# Reshaping an antibody Fv against dihydroorotate dehydrogenase

The surface this antibody Fv comes to cover is a short helix, the loops at either end and parts of the nearby strands. It belongs to a protein annotated as dihydroorotate dehydrogenase from Robiginitomaculum sp., and the sequence may represent only one domain.

Target: MDDVIYRLMDQQSWLEAKRTGMFSGSADDKRDGFIHFSTAATVRETARRYYADIPDLMLISVAVKDIEGHLKWEPSRGGVLFPHLYAPLSVSSIQTEQLLDRLENGHNFGPQIP

Starting design: VH: EVKLEESGGGLVQPGGSMKLSCAASGFNFLSNLVDWVRQSPEKGLEWVAEILLFAGKPAIHYAESVKGRFTVSRDDSKSSVYLQMNSLRAEDTGIYYCSGWPKFYWGQGTLVTVSA VL: QVVLTQSPGIMSASPGEKVTITCSASSSVRHMYWFQQKPGTSPKLWIYSTSNLASGVPARFRGSGSGTSYSLTISRMEAEDAATYYCQQIGLSSSTFGGGTKLEIK

Modelled complex:
Amino acid sequence: MDDVIYRLMDQQSWLEAKRTGMFSGSADDKRDGFIHFSTAATVRETARRYYADIPDLMLISVAVKDIEGHLKWEPSRGGVLFPHLYAPLSVSSIQTEQLLDRLENGHNFGPQIP
Amino acid sequence: EVKLEESGGGLVQPGGSMKLSCAASGFNFLSNLVDWVRQSPEKGLEWVAEILLFAGKPAIHYAESVKGRFTVSRDDSKSSVYLQMNSLRAEDTGIYYCSGWPKFYWGQGTLVTVSA
Amino acid sequence: QVVLTQSPGIMSASPGEKVTITCSASSSVRHMYWFQQKPGTSPKLWIYSTSNLASGVPARFRGSGSGTSYSLTISRMEAEDAATYYCQQIGLSSSTFGGGTKLEIK
């Protein structure tokens, strides 16, 4: 059972969200009609697949209980359930934020993800 | 409700120093970002400096026109941000605002006059 | 540094006229922010992230643009819209404002 879920985005997008108080989603999120999140089990692969060339990558965490009223768990790649948020994300709901170091072979996720 | 109140402005001679304060009230305000913006009749609005918490660490940036002369600091126990201004010049004259995040909250401004 | 050039510097409009204020950037920016200021008051956020109206802004206002070319449009001028409008771009480590456009009612 996941208590915390994760969102990756470039540093500029996160800074813009902090200035307005709300993250309304990337172009892909808007196309799909929800904000994509990852779990602790999937977030590193998500970074590798879709964010490998982003040098200043933000890792944002949210407690599931704080947004669960608009959260759906739906099949995505490999048939695995992924958390999808059907509302804008309030910046005040964020648990943590971290800038990931870019290493030769990917991003460094540090100790916050088991 | 977020409120920002600037203070510390006044008359100062060229070459002098002055410290401005931006006091914030409101739940969770100082977790993030404050800008200093000044306004004069000649230049209109001019961004001066910012202090933000980024990934748990402070990051501070200055406009080129004030770099080396102005220093931003914060005191979280007082919910306040400060602008220390040294080596003041006539072109630093203006109304100084602090503007906070989110939603671009603005204070009422404090007047700084640099004149012989 | 990104220079923002607002045009025109001053303009007048009659009630009901369409107003367009432009903001040109010296290099591409991600978004434009607009502020309204009346004499003796602080600037107010008017339009954020290019096209989103801030809370309380009348629906007759519209923001648009991309890259180096941005605009604020009022579909039908009202007397209360007379003010100075500033554009702002916000980067990771610096920010700049345009020189302002003073909008007067005829």

All structures are predictions, and the binding outcomes are computed from them rather than measured. Residues are numbered sequentially along each chain, with the binder's marked heavy or light. Each step makes its replacements in the current lead, the best design so far, and is compared with it.

## Heavy F54K/F104L

What follows from heavy F54K/F104L, in CDR-H2 and CDR-H3? Predicted affinity is lower. Two aromatic rings give way to a charged side chain and a smaller hydrophobic one, but neither design can be placed reliably on the target, so contacts cannot explain the drop. The starting design stays the current lead.

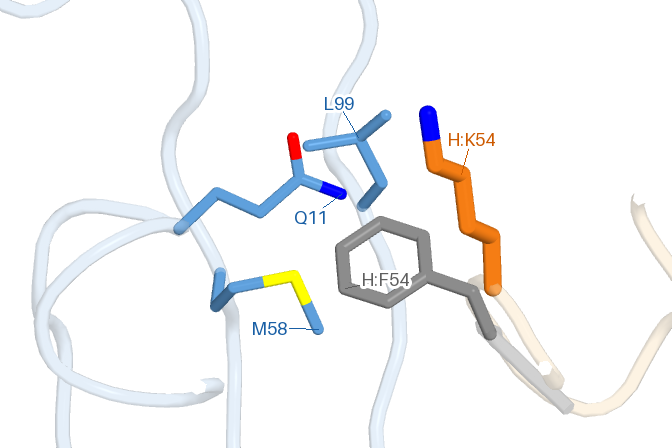
Heavy F54K with target Q11, M58 and L99, showing the old side chain in gray, the new one in orange and target residues in blue. These views use one predicted model apiece and draw its polar contacts as dashes; some don't hold up in repeat predictions, and the text doesn't count them.

## Heavy W101H and light R30Y

How does heavy W101H in CDR-H3 fare alongside light R30Y in CDR-L1? The variant is a far better predicted binder and becomes the current lead. A well-defined complex emerges, with heavy H101 resting against target R19. Light Y30 hydrogen-bonds to target D10 and leans on Q12, a role suited to tyrosine's hydroxyl and flat ring. Neither replacement can be credited separately.

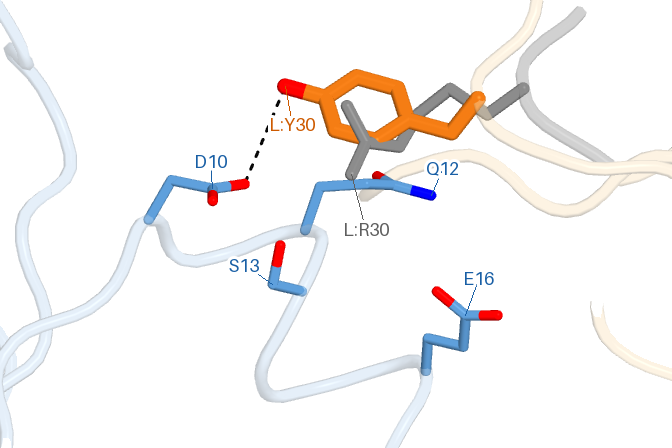
Light R30Y with target D10, Q12, S13 and E16.

## Heavy P102E and light H31N

What happens with heavy P102E and light H31N, in CDR-H3 and CDR-L1? The pair comes out far behind in the prediction and is dropped. Heavy P102 lies against target G21, and light H31 against target E16, but the variant has no dependable placement. Exchanging a rigid proline for a flexible acid may unsettle the loop, although either replacement could be responsible.

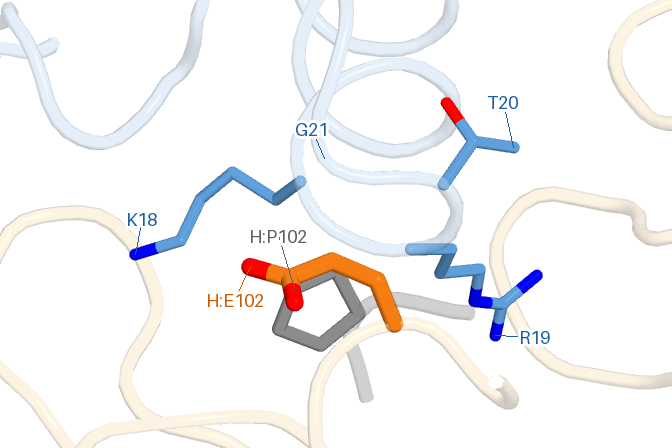
Heavy P102E with target K18, R19, T20 and G21.

## Light Y30W/L92N

Where does light Y30W/L92N, in CDR-L1 and CDR-L3, leave the design? Predicted affinity is much lower, so the current lead stands. Tryptophan lacks the hydroxyl that light Y30 can offer target D10, while asparagine is more polar than light L92, which nestles against target Q11 and Q12. The variant's position is too uncertain to show which loss matters.

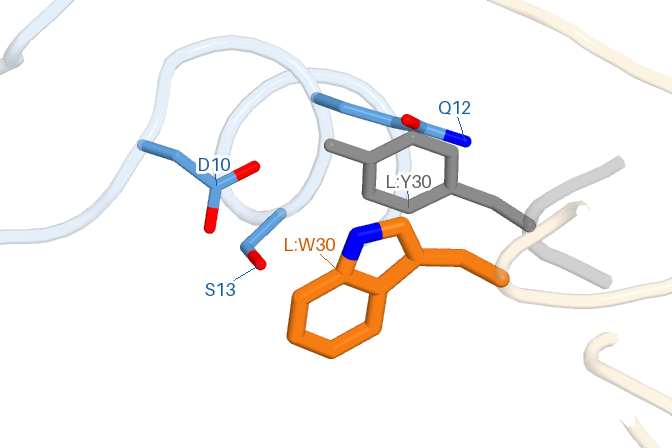
Light Y30W with target D10, Q12 and S13.

## Light S49Y

What does light S49Y do in CDR-L2? It gives a far poorer predicted binder and is set aside. The serine only grazes target E16 and T20, yet with tyrosine the complex is no longer well defined. A plausible reading is that this spot has little room for a large side chain.

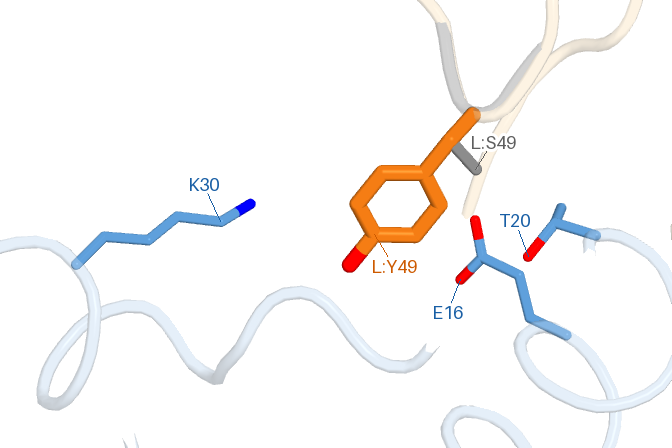
Light S49Y, laid onto the earlier design's pose, with target E16, T20 and K30.

## Heavy F54S and light L92H

How do heavy F54S and light L92H compare with the current lead? They fall far behind in the prediction and are not kept. Heavy F54 spreads across target Q11, L15, M58 and L99, a largely hydrophobic patch that serine is too small to cover. Histidine also brings polarity to where light L92 meets target Q11 and Q12. Either could explain why no clear binding arrangement remains.

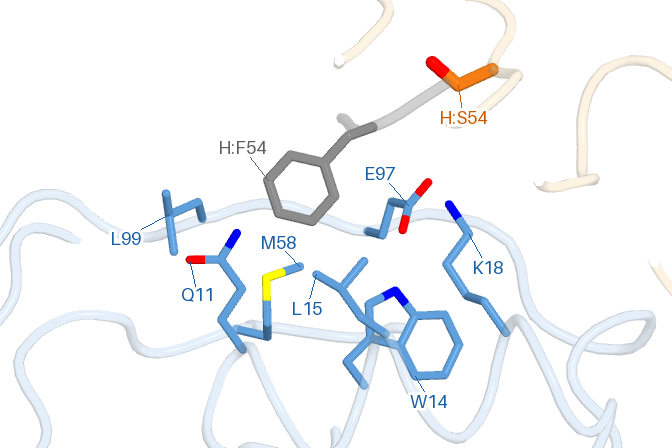
Heavy F54S, laid onto the earlier design's pose, with target Q11, W14, L15, K18, M58, E97 and L99.

## Heavy P102T and light L92P

What comes of heavy P102T and light L92P, one in each third CDR? Predicted affinity falls steeply, and both are discarded. One loop loses the proline beside target G21, and the other gains one in place of the leucine beside target Q11 and Q12. Proline restricts the backbone, so both loops might change shape, but the variant cannot be positioned well enough to tell.

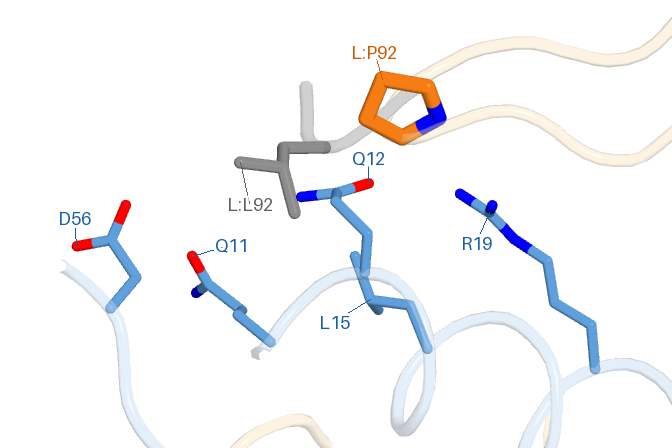
Light L92P with target Q11, Q12, L15, R19 and D56.

## Light I90P

What is the effect of light I90P in CDR-L3? The design is a much poorer predicted binder, leaving the current lead in place. Proline still touches target R19, but the isoleucine's backbone hydrogen bond to target Q12 disappears. Proline has no backbone NH and constrains the chain, which may explain that loss. New contacts from heavy P102 to target T20 and light Y30 to target S13 do not compensate.

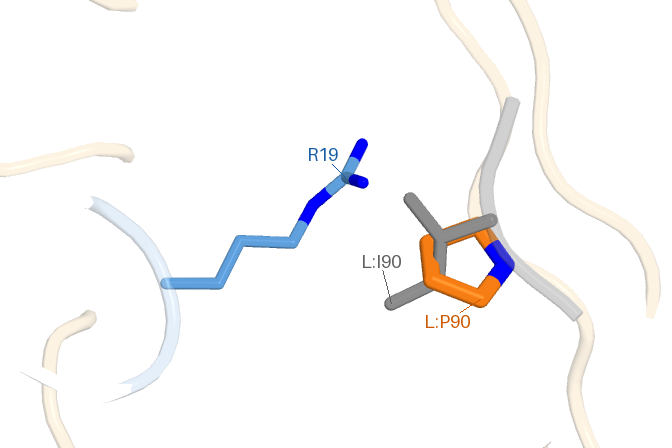
Light I90P with target R19.

## Light Y30K/L92I

How does the design respond to light Y30K/L92I? It comes out far behind in the prediction and is not retained. Lysine could in principle pair with target D10, but it lacks the ring that light Y30 lays against target Q12. Isoleucine moves the branch point of the side chain beside target Q11 and Q12. With no trustworthy placement, this step cannot separate the effects.

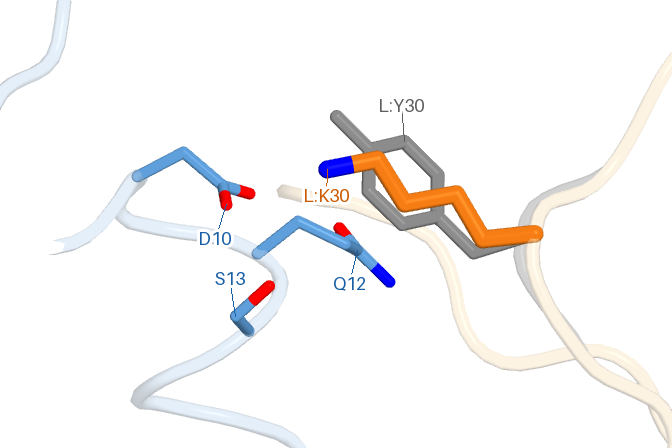
Light Y30K, laid onto the earlier design's pose, with target D10, Q12 and S13.

## Light I90F

What does light I90F bring to CDR-L3? Predicted affinity is higher, and this becomes the current lead. Like isoleucine, phenylalanine hydrogen-bonds through its backbone to target Q12 and lies against R19. Its broad ring may cover the arginine better. Heavy P102 gains target T20 and light Y30 gains target S13, but both also appear with light I90P, so they alone cannot explain the improvement.

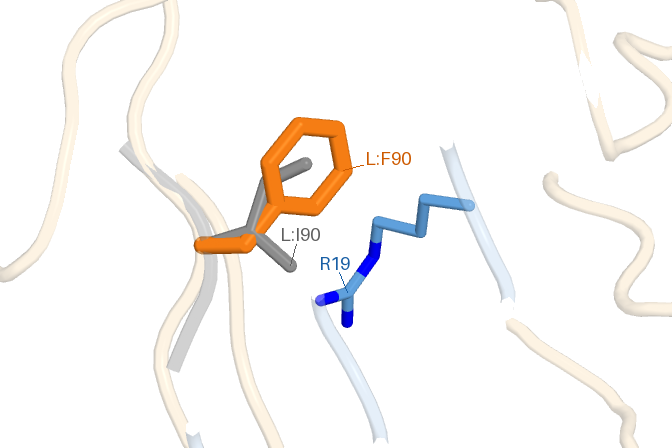
Light I90F with target R19.

## Light L92I

What does light L92I do on its own? Predicted affinity is about the same, and the current lead keeps its leucine. Isoleucine retains target Q11 and trades Q12 for L15, while heavy F54 picks up target L99 and heavy A55 lets go of target Q98. Either aliphatic side chain seems to fit. That points toward light Y30K as the trouble in the earlier pair, although the background has since changed.

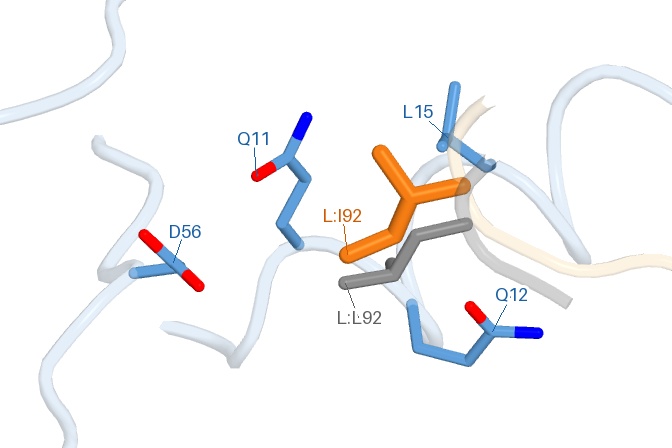
Light L92I with target Q11, Q12, L15 and D56.

## Light S49R

How does light S49R play out in CDR-L2? It yields a far poorer predicted binder and is dropped. In the current lead, the serine hydrogen-bonds to target E16. Arginine forms no salt bridge there, instead touching target T20 and hydrogen-bonding to S24. Heavy F54 leaves target Q11 and L15 for E97, and heavy A55 loses target Q98. As with tyrosine, bulk is the likely problem, here apparently displacing distant contacts.

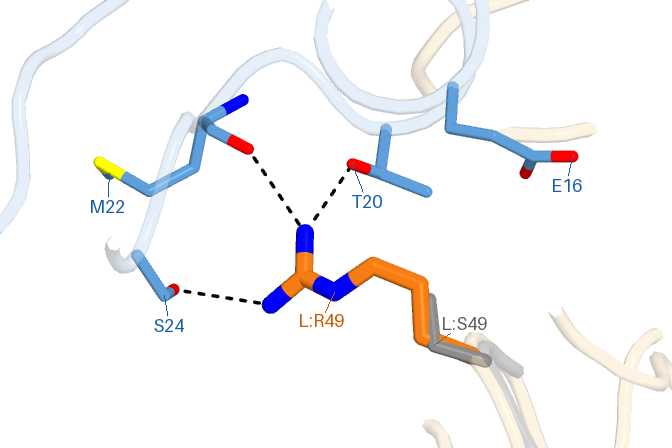
Light S49R with target E16, T20, M22 and S24.

## Heavy A55K/P102S

What follows from heavy A55K/P102S, in CDR-H2 and CDR-H3? Predicted affinity is far lower, so neither is carried forward. Heavy A55 makes a backbone hydrogen bond to target E97 and sits against Q98, while heavy P102 meets target T20 and G21. Lysine may crowd the strand and serine may loosen the loop, but the variant's placement is too doubtful to confirm either.

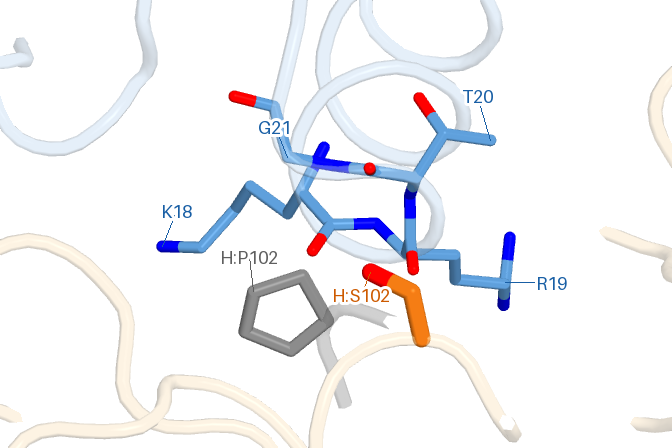
Heavy P102S, laid onto the earlier design's pose, with target K18, R19, T20 and G21.

## Light H31N/S95V

Where does light H31N/S95V, in CDR-L1 and CDR-L3, land? It comes out ahead in the prediction and becomes the current lead. Light N31 keeps the histidine's contact with target E16 and adds a hydrogen bond, as suits an amide beside a carboxylate. Light V95 brushes target R19, where serine made no consistent contact.

Elsewhere, heavy F54 gains target W14 and K18, and heavy A55 gains target M58, while heavy P102 loses target T20 and light Y30 loses target S13. The credit belongs to the pair, though asparagine's fit here casts suspicion on its earlier partner, heavy P102E.

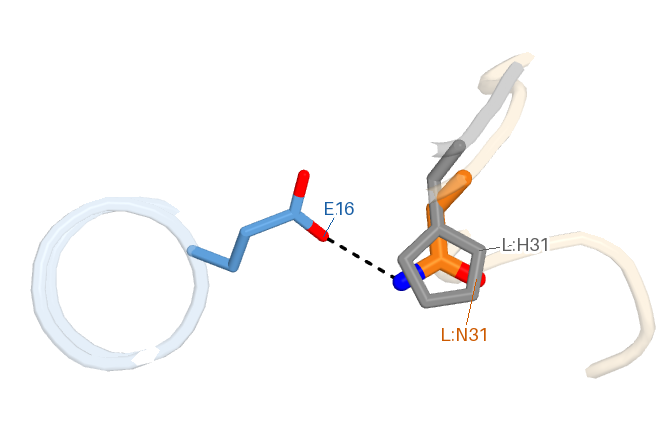
Light H31N with target E16.

## Heavy K103E and light Y30S

What happens with heavy K103E in CDR-H3 and light Y30S in CDR-L1? Predicted affinity is much lower, and the current lead remains. Heavy K103 shares a hydrogen bond with target R19, backbone to backbone, whereas glutamate makes no lasting contact despite its complementary charge. Light S30 gives up the tyrosine's hold on target D10 and Q12 and only skims E16. Heavy P102 regains target T20, but heavy A55 loses target M58. Both replacements may contribute.

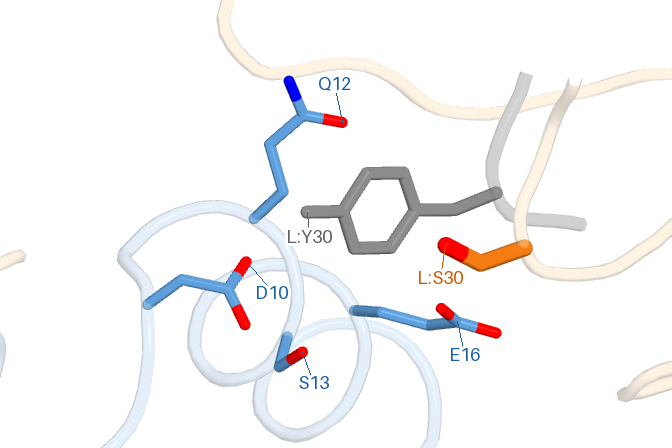
Light Y30S with target D10, Q12, S13 and E16.

## Light Y30M/L92I

How does light Y30M/L92I fare? It is a poorer predicted binder and is not kept. Methionine touches target Q12 and E16 but loses the tyrosine's hydrogen bond and packing with D10. Isoleucine meets target Q11 and L15 just as leucine now does. Heavy F54 also loses target W14, and heavy A55 loses target M58. Since light L92I alone made little difference earlier, the missing tyrosine is the likelier cause.

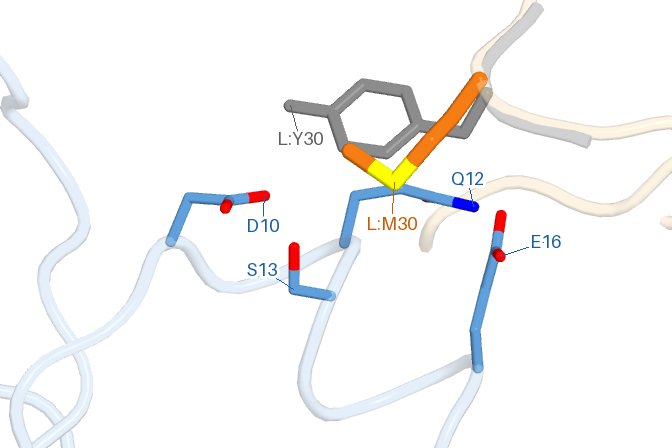
Light Y30M with target D10, Q12, S13 and E16.

## Heavy D35Y/A55Y

What is the result of heavy D35Y/A55Y, in CDR-H1 and CDR-H2? The pair comes out far behind in the prediction and is discarded. Heavy D35 forms a salt bridge with target R19 that neutral tyrosine cannot make. Heavy A55 fits against target M58 and Q98, with its backbone bonded to E97, where a ring may be too large. No reliable complex remains to distinguish these explanations.

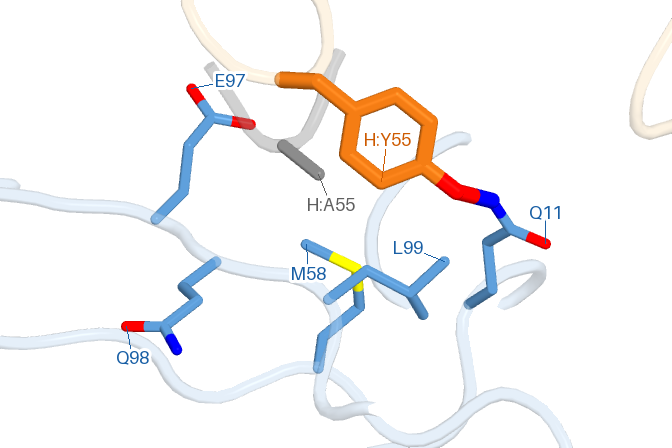
Heavy A55Y with target Q11, M58, E97, Q98 and L99.

## Heavy G56L and light F90L

What do heavy G56L in CDR-H2 and light F90L in CDR-L3 produce? Predicted affinity is far lower, and the current lead is unchanged. Heavy G56 just reaches target E97, while its replacement has no stable contact. Light L90 keeps the backbone bond to target Q12 and touches E16 and R19, but loses the phenylalanine's contact with L15.

Heavy F54 leaves target W14 and K18 for L99, heavy A55 loses target M58, and light L92 gains target Q12. The cause could be the missing ring, the loss of glycine's backbone freedom, or both.

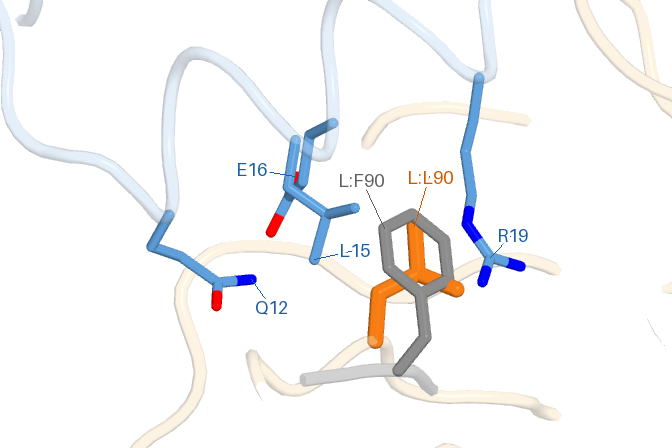
Light F90L with target Q12, L15, E16 and R19.

## The resulting design

The best design overall carries heavy W101H and light R30Y/H31N/I90F/S95V. It is a far better predicted binder than the start, and its interface is modelled with confidence.

Final design: VH: EVKLEESGGGLVQPGGSMKLSCAASGFNFLSNLVDWVRQSPEKGLEWVAEILLFAGKPAIHYAESVKGRFTVSRDDSKSSVYLQMNSLRAEDTGIYYCSGHPKFYWGQGTLVTVSA VL: QVVLTQSPGIMSASPGEKVTITCSASSSVYNMYWFQQKPGTSPKLWIYSTSNLASGVPARFRGSGSGTSYSLTISRMEAEDAATYYCQQFGLSSVTFGGGTKLEIK

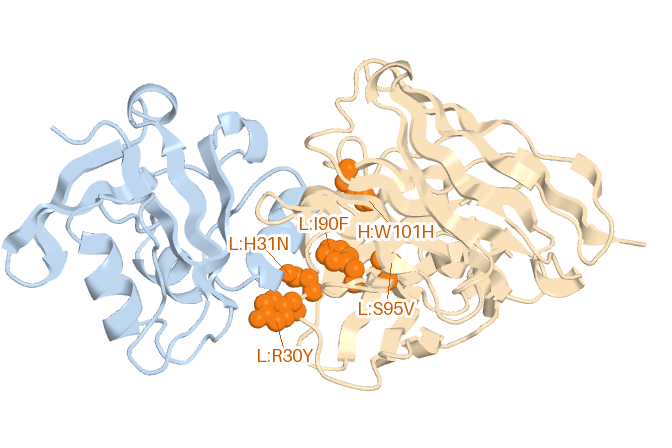
The whole final complex, with the target in pale blue, the binder in pale orange and side chains that differ from the start as orange spheres.

## What this target wants from a binder

The predictions favor surrounding target R19 with acids and rings. Heavy D35 and E50 form salt bridges to it, heavy H101 and the heavy K103 backbone supply hydrogen bonds, and heavy L33, heavy F104 and light F90 enclose it.

Along the helix, they favor tyrosine at light 30 for target D10 and Q12, and hydrogen-bonding groups at light N31 and Y33 for target E16. Light 90 does best as phenylalanine, with its backbone bond to target Q12 intact. Light 92 accepts leucine or isoleucine against target Q11 and L15.

Toward the strands, the favored arrangement has an aromatic heavy F54 over target W14, L15 and M58, and a small heavy A55 whose backbone bonds to target E97. The backbone of heavy L53 holds target K18.

The clearest things to avoid, as predicted by single replacements, are bulk at light 49 and proline at light 90. Paired replacements also argue, less directly, against removing light Y30, heavy F54, heavy D35 or heavy P102, and against enlarging heavy A55 or G56.